Q: How can a minibinder grip a helical surface where hydrophobic side chains lie among charged and polar ones?

A: It has to bury hydrocarbon without leaving polar groups stranded, cut off from water and lacking partners.

Q: The target is region 4 of sigma-70 from [Eubacterium] siraeum: MTAKEYLSRYHLINIRINQKIDQQRQLRELATNISPSSGGGHSSGVSDKVGTAVAKIATLEQEINAEIDELIRVKAEIERTVSAVSDERLRLILIARYINCKTFEYIACEMHYSYKQICRLHGKALLRMQDVLECPIASVI

The starting binder is: SEEEFFEEVLSERDRELIERIVERLLAQGKSANEIIRELEREFGPRYNANVILKAKYLMLKFQ

Predicted structure:
Amino acid sequence: MTAKEYLSRYHLINIRINQKIDQQRQLRELATNISPSSGGGHSSGVSDKVGTAVAKIATLEQEINAEIDELIRVKAEIERTVSAVSDERLRLILIARYINCKTFEYIACEMHYSYKQICRLHGKALLRMQDVLECPIASVI
Amino acid sequence: SEEEFFEEVLSERDRELIERIVERLLAQGKSANEIIRELEREFGPRYNANVILKAKYLMLKFQ
């Protein structure tokens, strides 16, 4: 696993959770729009769609909760691994980029570096992360 | 391309709003699930994983 792939896991899980949240919101809107005004008559098709939507909402809620727990665990793991990088500037860039989801332009302004300097330091940070991932015992110290 | 994988973090205003809601509802004895549902209602389309994560952190902090 490359350092960039390892570091990107937090953002990818975050995206996946947000997609499920969006699905859940759409299903709640569907259930609201077809349920409350249909009256007491029966439409087995309508009742089946509302029941299916409610079941999917519950399933998504369970998946979201589990993936939030994963997100918390992955964040802590990445932060521990990044802490093994000795250069503070490289650690700050990695956290800002991969945990706080900042652009390189933003990081450059925050740290008072040029964009090119941030890109160079980021490349160095990925190399040091690769070393940490391949030799974790030596990097803990 | 790399920027495509990044999303906006919570604004200072949103962080403060989450803190006020969590603190208030914990003081009222609300459960974690009740607090999360209130945040979902309050944030609407802006409700996302970062809101949930911040809320869970605050619930642990305030005990």
């Amino acid at each position: 696993m490359t350092a960039k792939e390892y570091l990107s896991r937090y953002h990818l899980i975050n995206i996946r959770i947000n997609q499920k949240i969006d699905q859940q919101r759409q299903l709640r809107e569907l259930a609201t729009n077809i349920s409350p005004s249909s009256g007491g008559g029966h439409s087995s098709g309508v009742s089946d769609k509302v029941g299916t939507a409610v079941a999917k909402i519950a399933t998504l809620e369970q998946e979201i909760n589990a993936e939030i727990d994963e997100l918390i665990r992955v964040k802590a793991e990445i932060e521990r691994t990044v802490s093994a990088v000795s250069d503070e500037r490289l650690r700050l860039i990695l956290i800002a980029r991969y945990i706080n989801c900042k652009t390189f332009e933003y990081i450059a302004c925050e740290m008072h570096y040029s964009y090119k300097q941030i890109c160079r330091l980021h490349g160095k940070a990925l190399l040091r992360m690769q070393d940490v991932l391949e030799c974790p015992i030596a990097s803990v110290i | 391309s790399e920027e495509e994988f990044f999303e906006e973090v919570l604004s200072e205003r949103d962080r403060e709003l989450i803190e006020r809601i969590v603190e208030r509802l914990l003081a009222q004895g609300k459960s974690a699930n009740e607090i999360i549902r209130e945040l979902e209602r309050e944030f609407g389309p802006r409700y996302n994983a970062n809101v949930i994560l911040k809320a869970k952190y605050l619930m642990l902090k305030f005990q």

How are variants judged?

A: Structures and outcomes alike are computed, with a predicted interface score, not an experiment, ranking each variant against the working design, the best so far.

Q: What about Phe5 to Leu and Glu40 to Ala?

A: The variant ranks far lower and cannot be placed reliably. In binder helix 1, Phe5 lies against target His11, while Glu40 in helix 3 forms a salt bridge with target Arg28. Losing either the ring or the charge could matter.

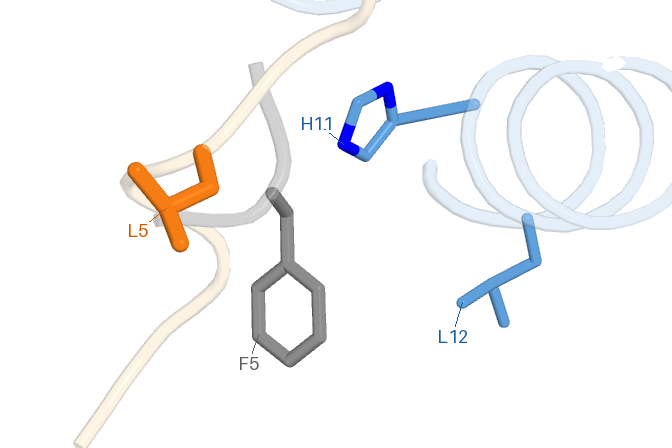
Phe5 (gray) to Leu (orange), overlaid on the earlier pose beside target His11 and Leu12 (blue). These views use one predicted model apiece and draw its polar contacts as dashes; the text goes by what most predictions agree on, which may be fewer bonds.

Q: Phe6 to Met, Glu7 to Asn and Ile52 to Met?

A: Predicted affinity decreases sharply. The original residues meet target Cys101, Asn18 and Ile68 respectively, but the variant's position is too uncertain to assign new contacts.

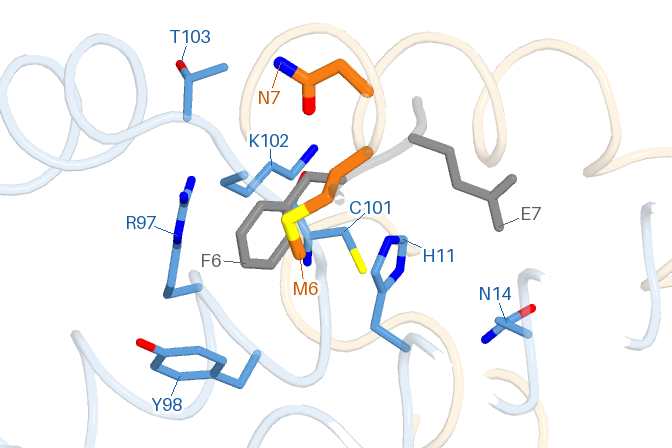
Phe6 to Met and Glu7 to Asn, near target His11, Asn14 and Cys101.

Q: Glu3 to Leu, Glu40 to Asp and Ile52 to Lys?

A: This comes out far behind in the prediction. The binder shifts, losing salt bridges to target Arg97 and Arg28. Lys52, in helix 4, fails to hold target Ile68, plausibly because charge suits that hydrophobic spot poorly.

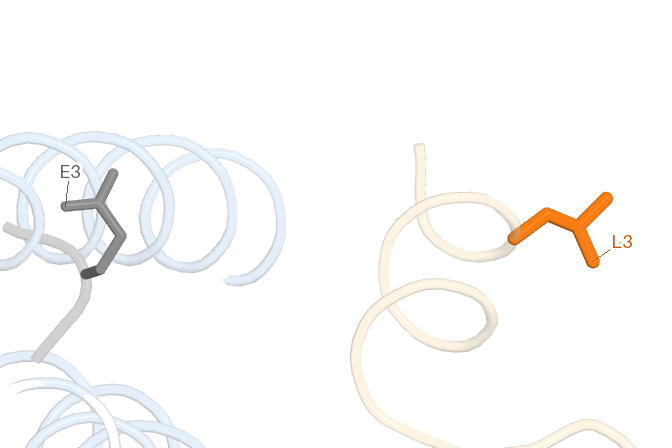
Glu3 to Leu, with the old binder overlaid on the new pose and no target residue nearby.

Q: Phe6 to His, Pro45 to Ala and Leu53 to Gln?

A: These are predicted to be severely damaging, leaving no dependable placement. Leu53 covers target Leu71 and Ile72, which a polar amide may suit badly, though its effect is not isolated.

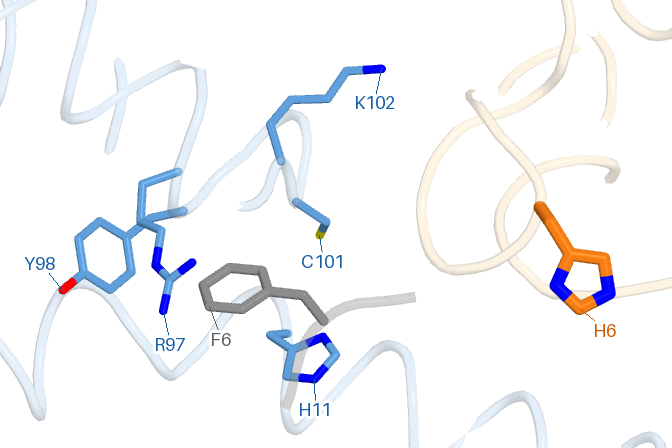
Phe6 to His, overlaid on the earlier pose near target Tyr98 and Cys101.

Q: Phe6 to Ile, Asn48 to Ser and Ala49 to Gln?

A: The variant is far inferior by the score, and its docking is uncertain. Ala49 nestles against target Ile17, with a backbone hydrogen bond to target Asn18, so glutamine may crowd a close approach.

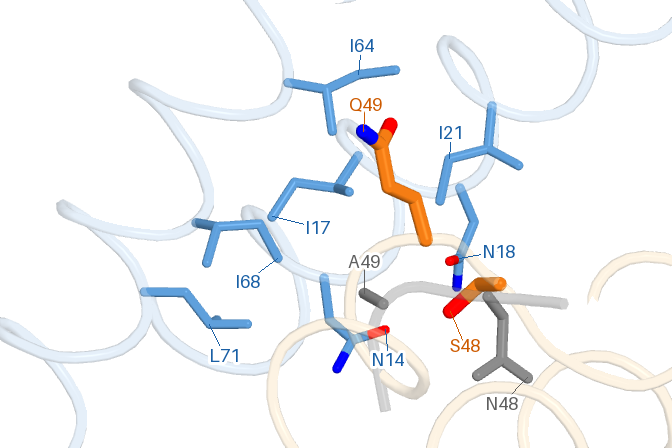
Ala49 to Gln and Asn48 to Ser, overlaid on the earlier pose near target Ile17 and Asn18.

Q: Leu25 to Met and Ile52 to Leu?

A: This ranks higher and becomes the working design. Position 25, in helix 2, has no lasting target contact before or after. Leu52 keeps hold of target Ile68, which binder Leu53 now also reaches, and binder Tyr47 gains a backbone hydrogen bond to target Arg25. Leucine's different branching may improve the fit, although Met25 could contribute indirectly.

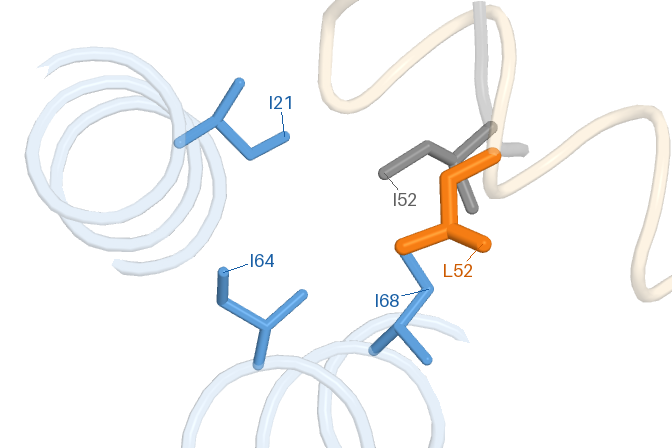
Ile52 to Leu, beside target Ile21, Ile64 and Ile68.

Q: Glu7 to Met, Gly44 to Glu and Ala49 to Tyr?

A: Predicted affinity decreases greatly. Glu7's hydrogen bond, by now to target Tyr106, disappears. The binder docks differently, with position 49 leaving target Ile17 and Asn18 for Arg28 and Glu61, perhaps because tyrosine cannot fit alanine's space.

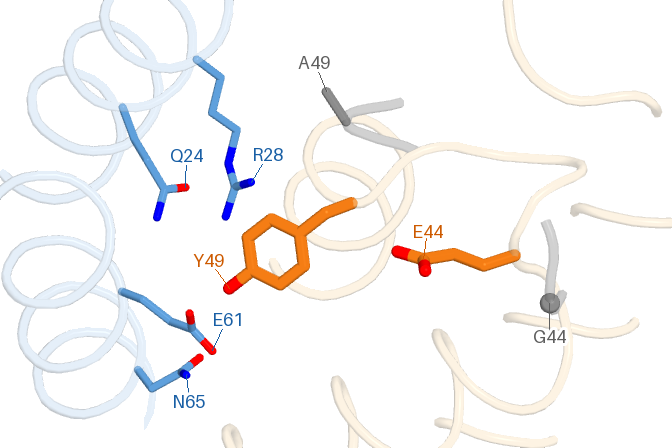
Ala49 to Tyr and Gly44 to Glu near target Arg28 and Glu61, with the old binder overlaid on the new pose.

Q: Pro45 to Gln, Leu52 to Tyr and Tyr57 to Trp?

A: The variant ranks far lower, with no trustworthy arrangement. Leu52 and Tyr57 rest on target Ile68 and Ile72 respectively, where larger side chains may be hard to accommodate.

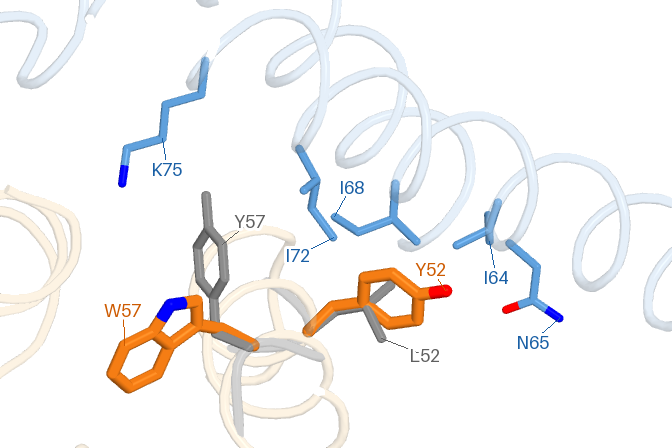
Leu52 to Tyr and Tyr57 to Trp, overlaid on the earlier pose near target Ile68 and Ile72.

Q: Glu2 to Thr, Phe5 to Leu and Asn48 to Asp?

A: This falls far behind in the prediction. The binder sits differently: positions 2 and 5 move from around target Leu92 to Ile72, and position 48 from the edge of target Asn18 and Ile21 toward Asn100. The contacts identify no single cause.

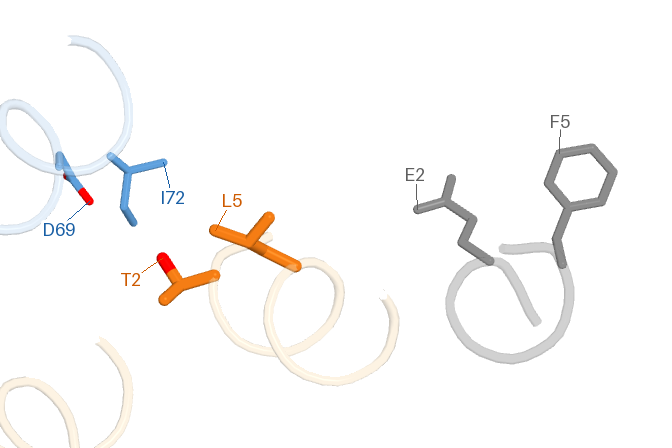
Glu2 to Thr and Phe5 to Leu near target Asp69 and Ile72, with the old binder overlaid on the new pose.

Q: Glu2 to Met, Phe5 to His and Glu8 to Gln?

A: Together they are predicted to be advantageous, and all carry forward. The binder shifts, and position 2 trades target Leu92 for Lys75. Where Phe5 only grazes the surface, His5 lies against target Tyr10, Lys75 and Ile99 and hydrogen-bonds to Tyr10 and Asn100. Position 8, previously unengaged, meets target Asn100 and Lys102. A polar ring seems suited to this mixed patch, and the gains apparently outweigh binder Tyr57 leaving target Ile72.

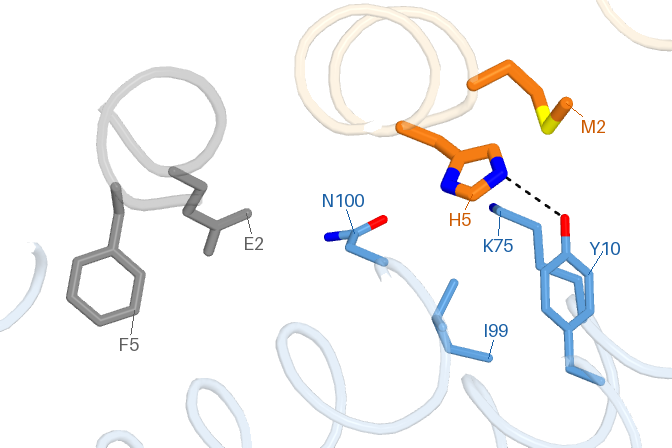
Phe5 to His and Glu2 to Met near target Tyr10, Lys75 and Asn100, with the old binder overlaid on the new pose.

Q: Leu17 to Ile, Ile36 to Asn and Tyr47 to Leu?

A: Predicted affinity increases, making this the working design. Binder position 17 remains unengaged, Asn36 newly brushes target Asn65, and loop residue Leu47 covers target Ile21 as tyrosine does. Binder Asn33 gains contact with target Glu61 and a hydrogen bond to Asn65, while binder Ala49 reaches target Asn14. That suggests closer seating, attributable to no single replacement.

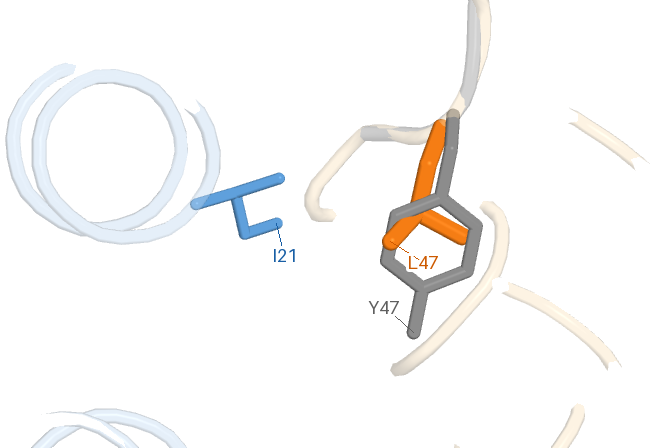
Tyr47 to Leu, beside target Ile21.

Q: Gln8 to Met, Leu47 to Ile and Asn48 to Phe?

A: The result is far inferior by the score, with its placement unresolved. The replacements may disturb Gln8's fit at target Asn100 and Lys102, or the loop's fit over target Ile21.

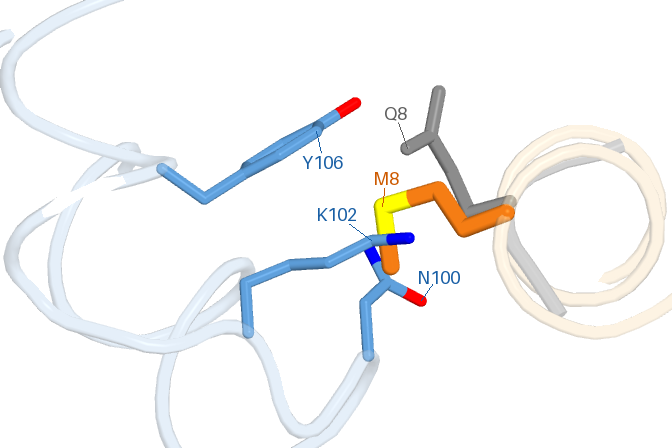
Gln8 to Met, overlaid on the earlier pose near target Asn100, Lys102 and Tyr106.

Q: Ala49 to Ile and Leu60 to Ser?

A: This ranks far lower. Ile49 reaches further, to target Ile68 and Leu71, but binder Asn33 loses its contacts and binder His5 no longer rests against target Tyr10. Ser60 gives up a faint touch on target Ile72. Added bulk at 49 may spoil the fit elsewhere.

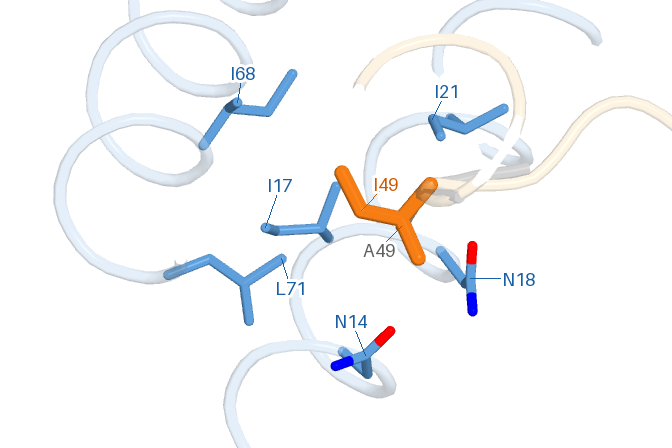
Ala49 to Ile, among target Ile17, Asn18, Ile68 and Leu71.

Q: Glu40 to His, Pro45 to Gln and Leu52 to Phe?

A: The variant comes out behind in the prediction. His40 exchanges the salt bridge with target Arg28 for a hydrogen bond to Gln24. Gln45 leans more on target Arg25 and Phe52 adds target Ile64, but binder Asn33 loses its hydrogen bond. The extra packing apparently fails to repay the losses.

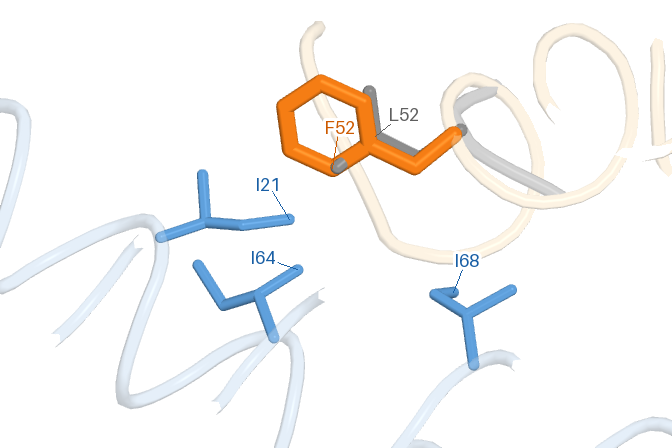
Leu52 to Phe, beside target Ile21, Ile64 and Ile68.

Q: Leu47 to Phe and Leu52 to Phe?

A: The pair is predicted to be severely damaging, and no reliable complex emerges. Both leucines touch target Ile21, so the rings may compete for space.

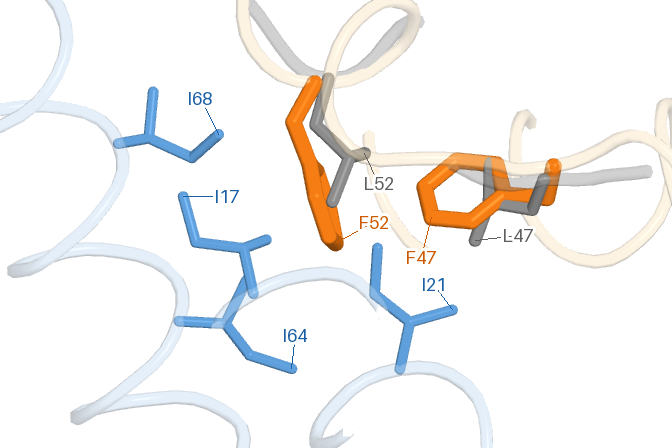
Leu47 and Leu52 to Phe, overlaid on the earlier pose near target Ile21 and Ile68.

Q: Asn48 to Met, Ala49 to Gln and Leu52 to Tyr?

A: Predicted affinity decreases steeply, and the docking is unclear. Ala49 and Leu52 cover target Ile17, Ile21 and Ile68 between them, a patch that bulkier, more polar residues probably fit poorly.

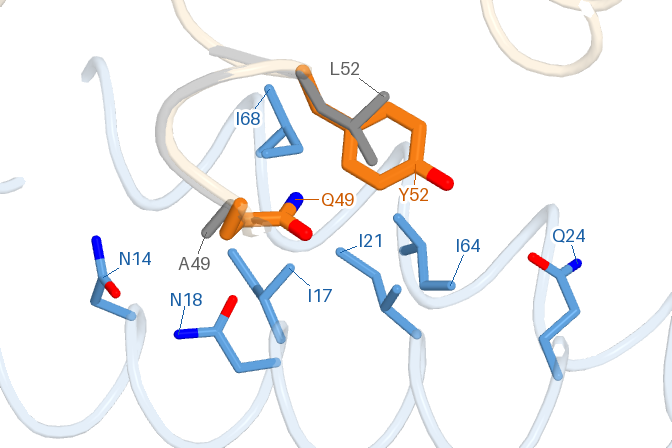
Ala49 to Gln and Leu52 to Tyr, overlaid on the earlier pose near target Ile17, Ile21 and Ile68.

Q: Asn50 to Arg and Leu52 to Phe?

A: This ranks far lower, without a credible placement. Arginine may be too long to reproduce Asn50's hydrogen bond to target Asn14, while phenylalanine adds bulk beside target Ile21 and Ile68.

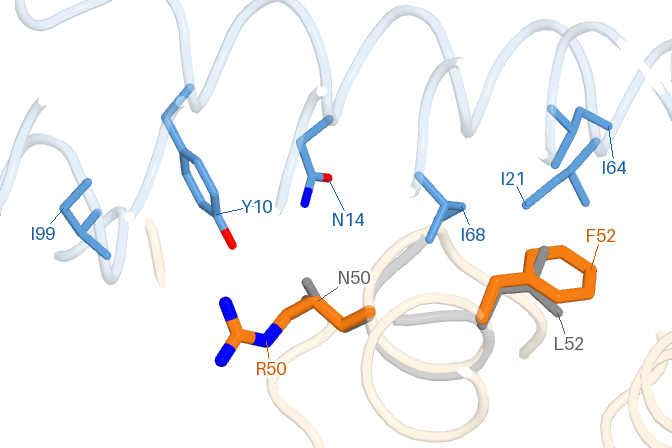
Leu52 to Phe and Asn50 to Arg, overlaid on the earlier pose near target Asn14, Ile21 and Ile68.

Q: Which design is best overall?

A: The one carrying Met2, His5, Gln8, Ile17, Met25, Asn36, Leu47 and Leu52. It ranks far above the start, with a confidently predicted interface: SMEEHFEQVLSERDREIIERIVERMLAQGKSANEINRELEREFGPRLNANVLLKAKYLMLKFQ

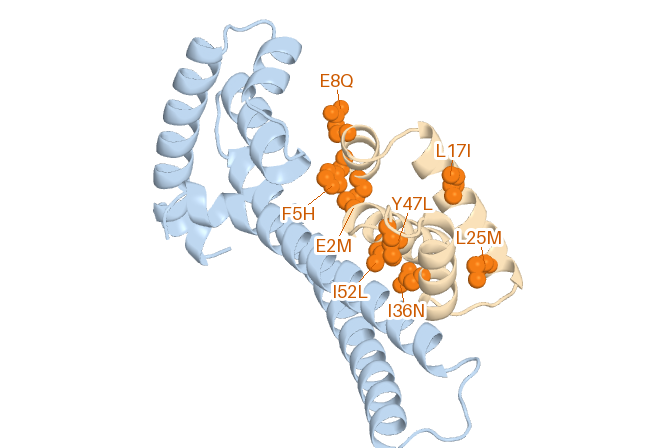
The final complex, with the target pale blue, the binder pale orange and side chains changed from the start as orange spheres.

Q: What does this target want from a binder?

A: The predictions favor an aliphatic center: binder Leu47, Leu52 and Leu53 over target Ile21, Ile68, Leu71 and Ile72, with a small Ala49 against target Ile17.

Around it, they favor matched polar partners. Binder Asn50 and Asn33 hydrogen-bond to target Asn14 and Asn65, while binder Arg37, Glu40 and Lys56 pair with target Glu61, Arg28 and Asp69 respectively. In helix 1, flexible Met2, the polar ring of His5 and the amide of Gln8 cover the patch around target Tyr10, Lys75 and Asn100.

They disfavor variants that enlarge position 49, put a ring or charge at 52, or replace Glu40, although each of those lessons is inferred from replacements made in combination.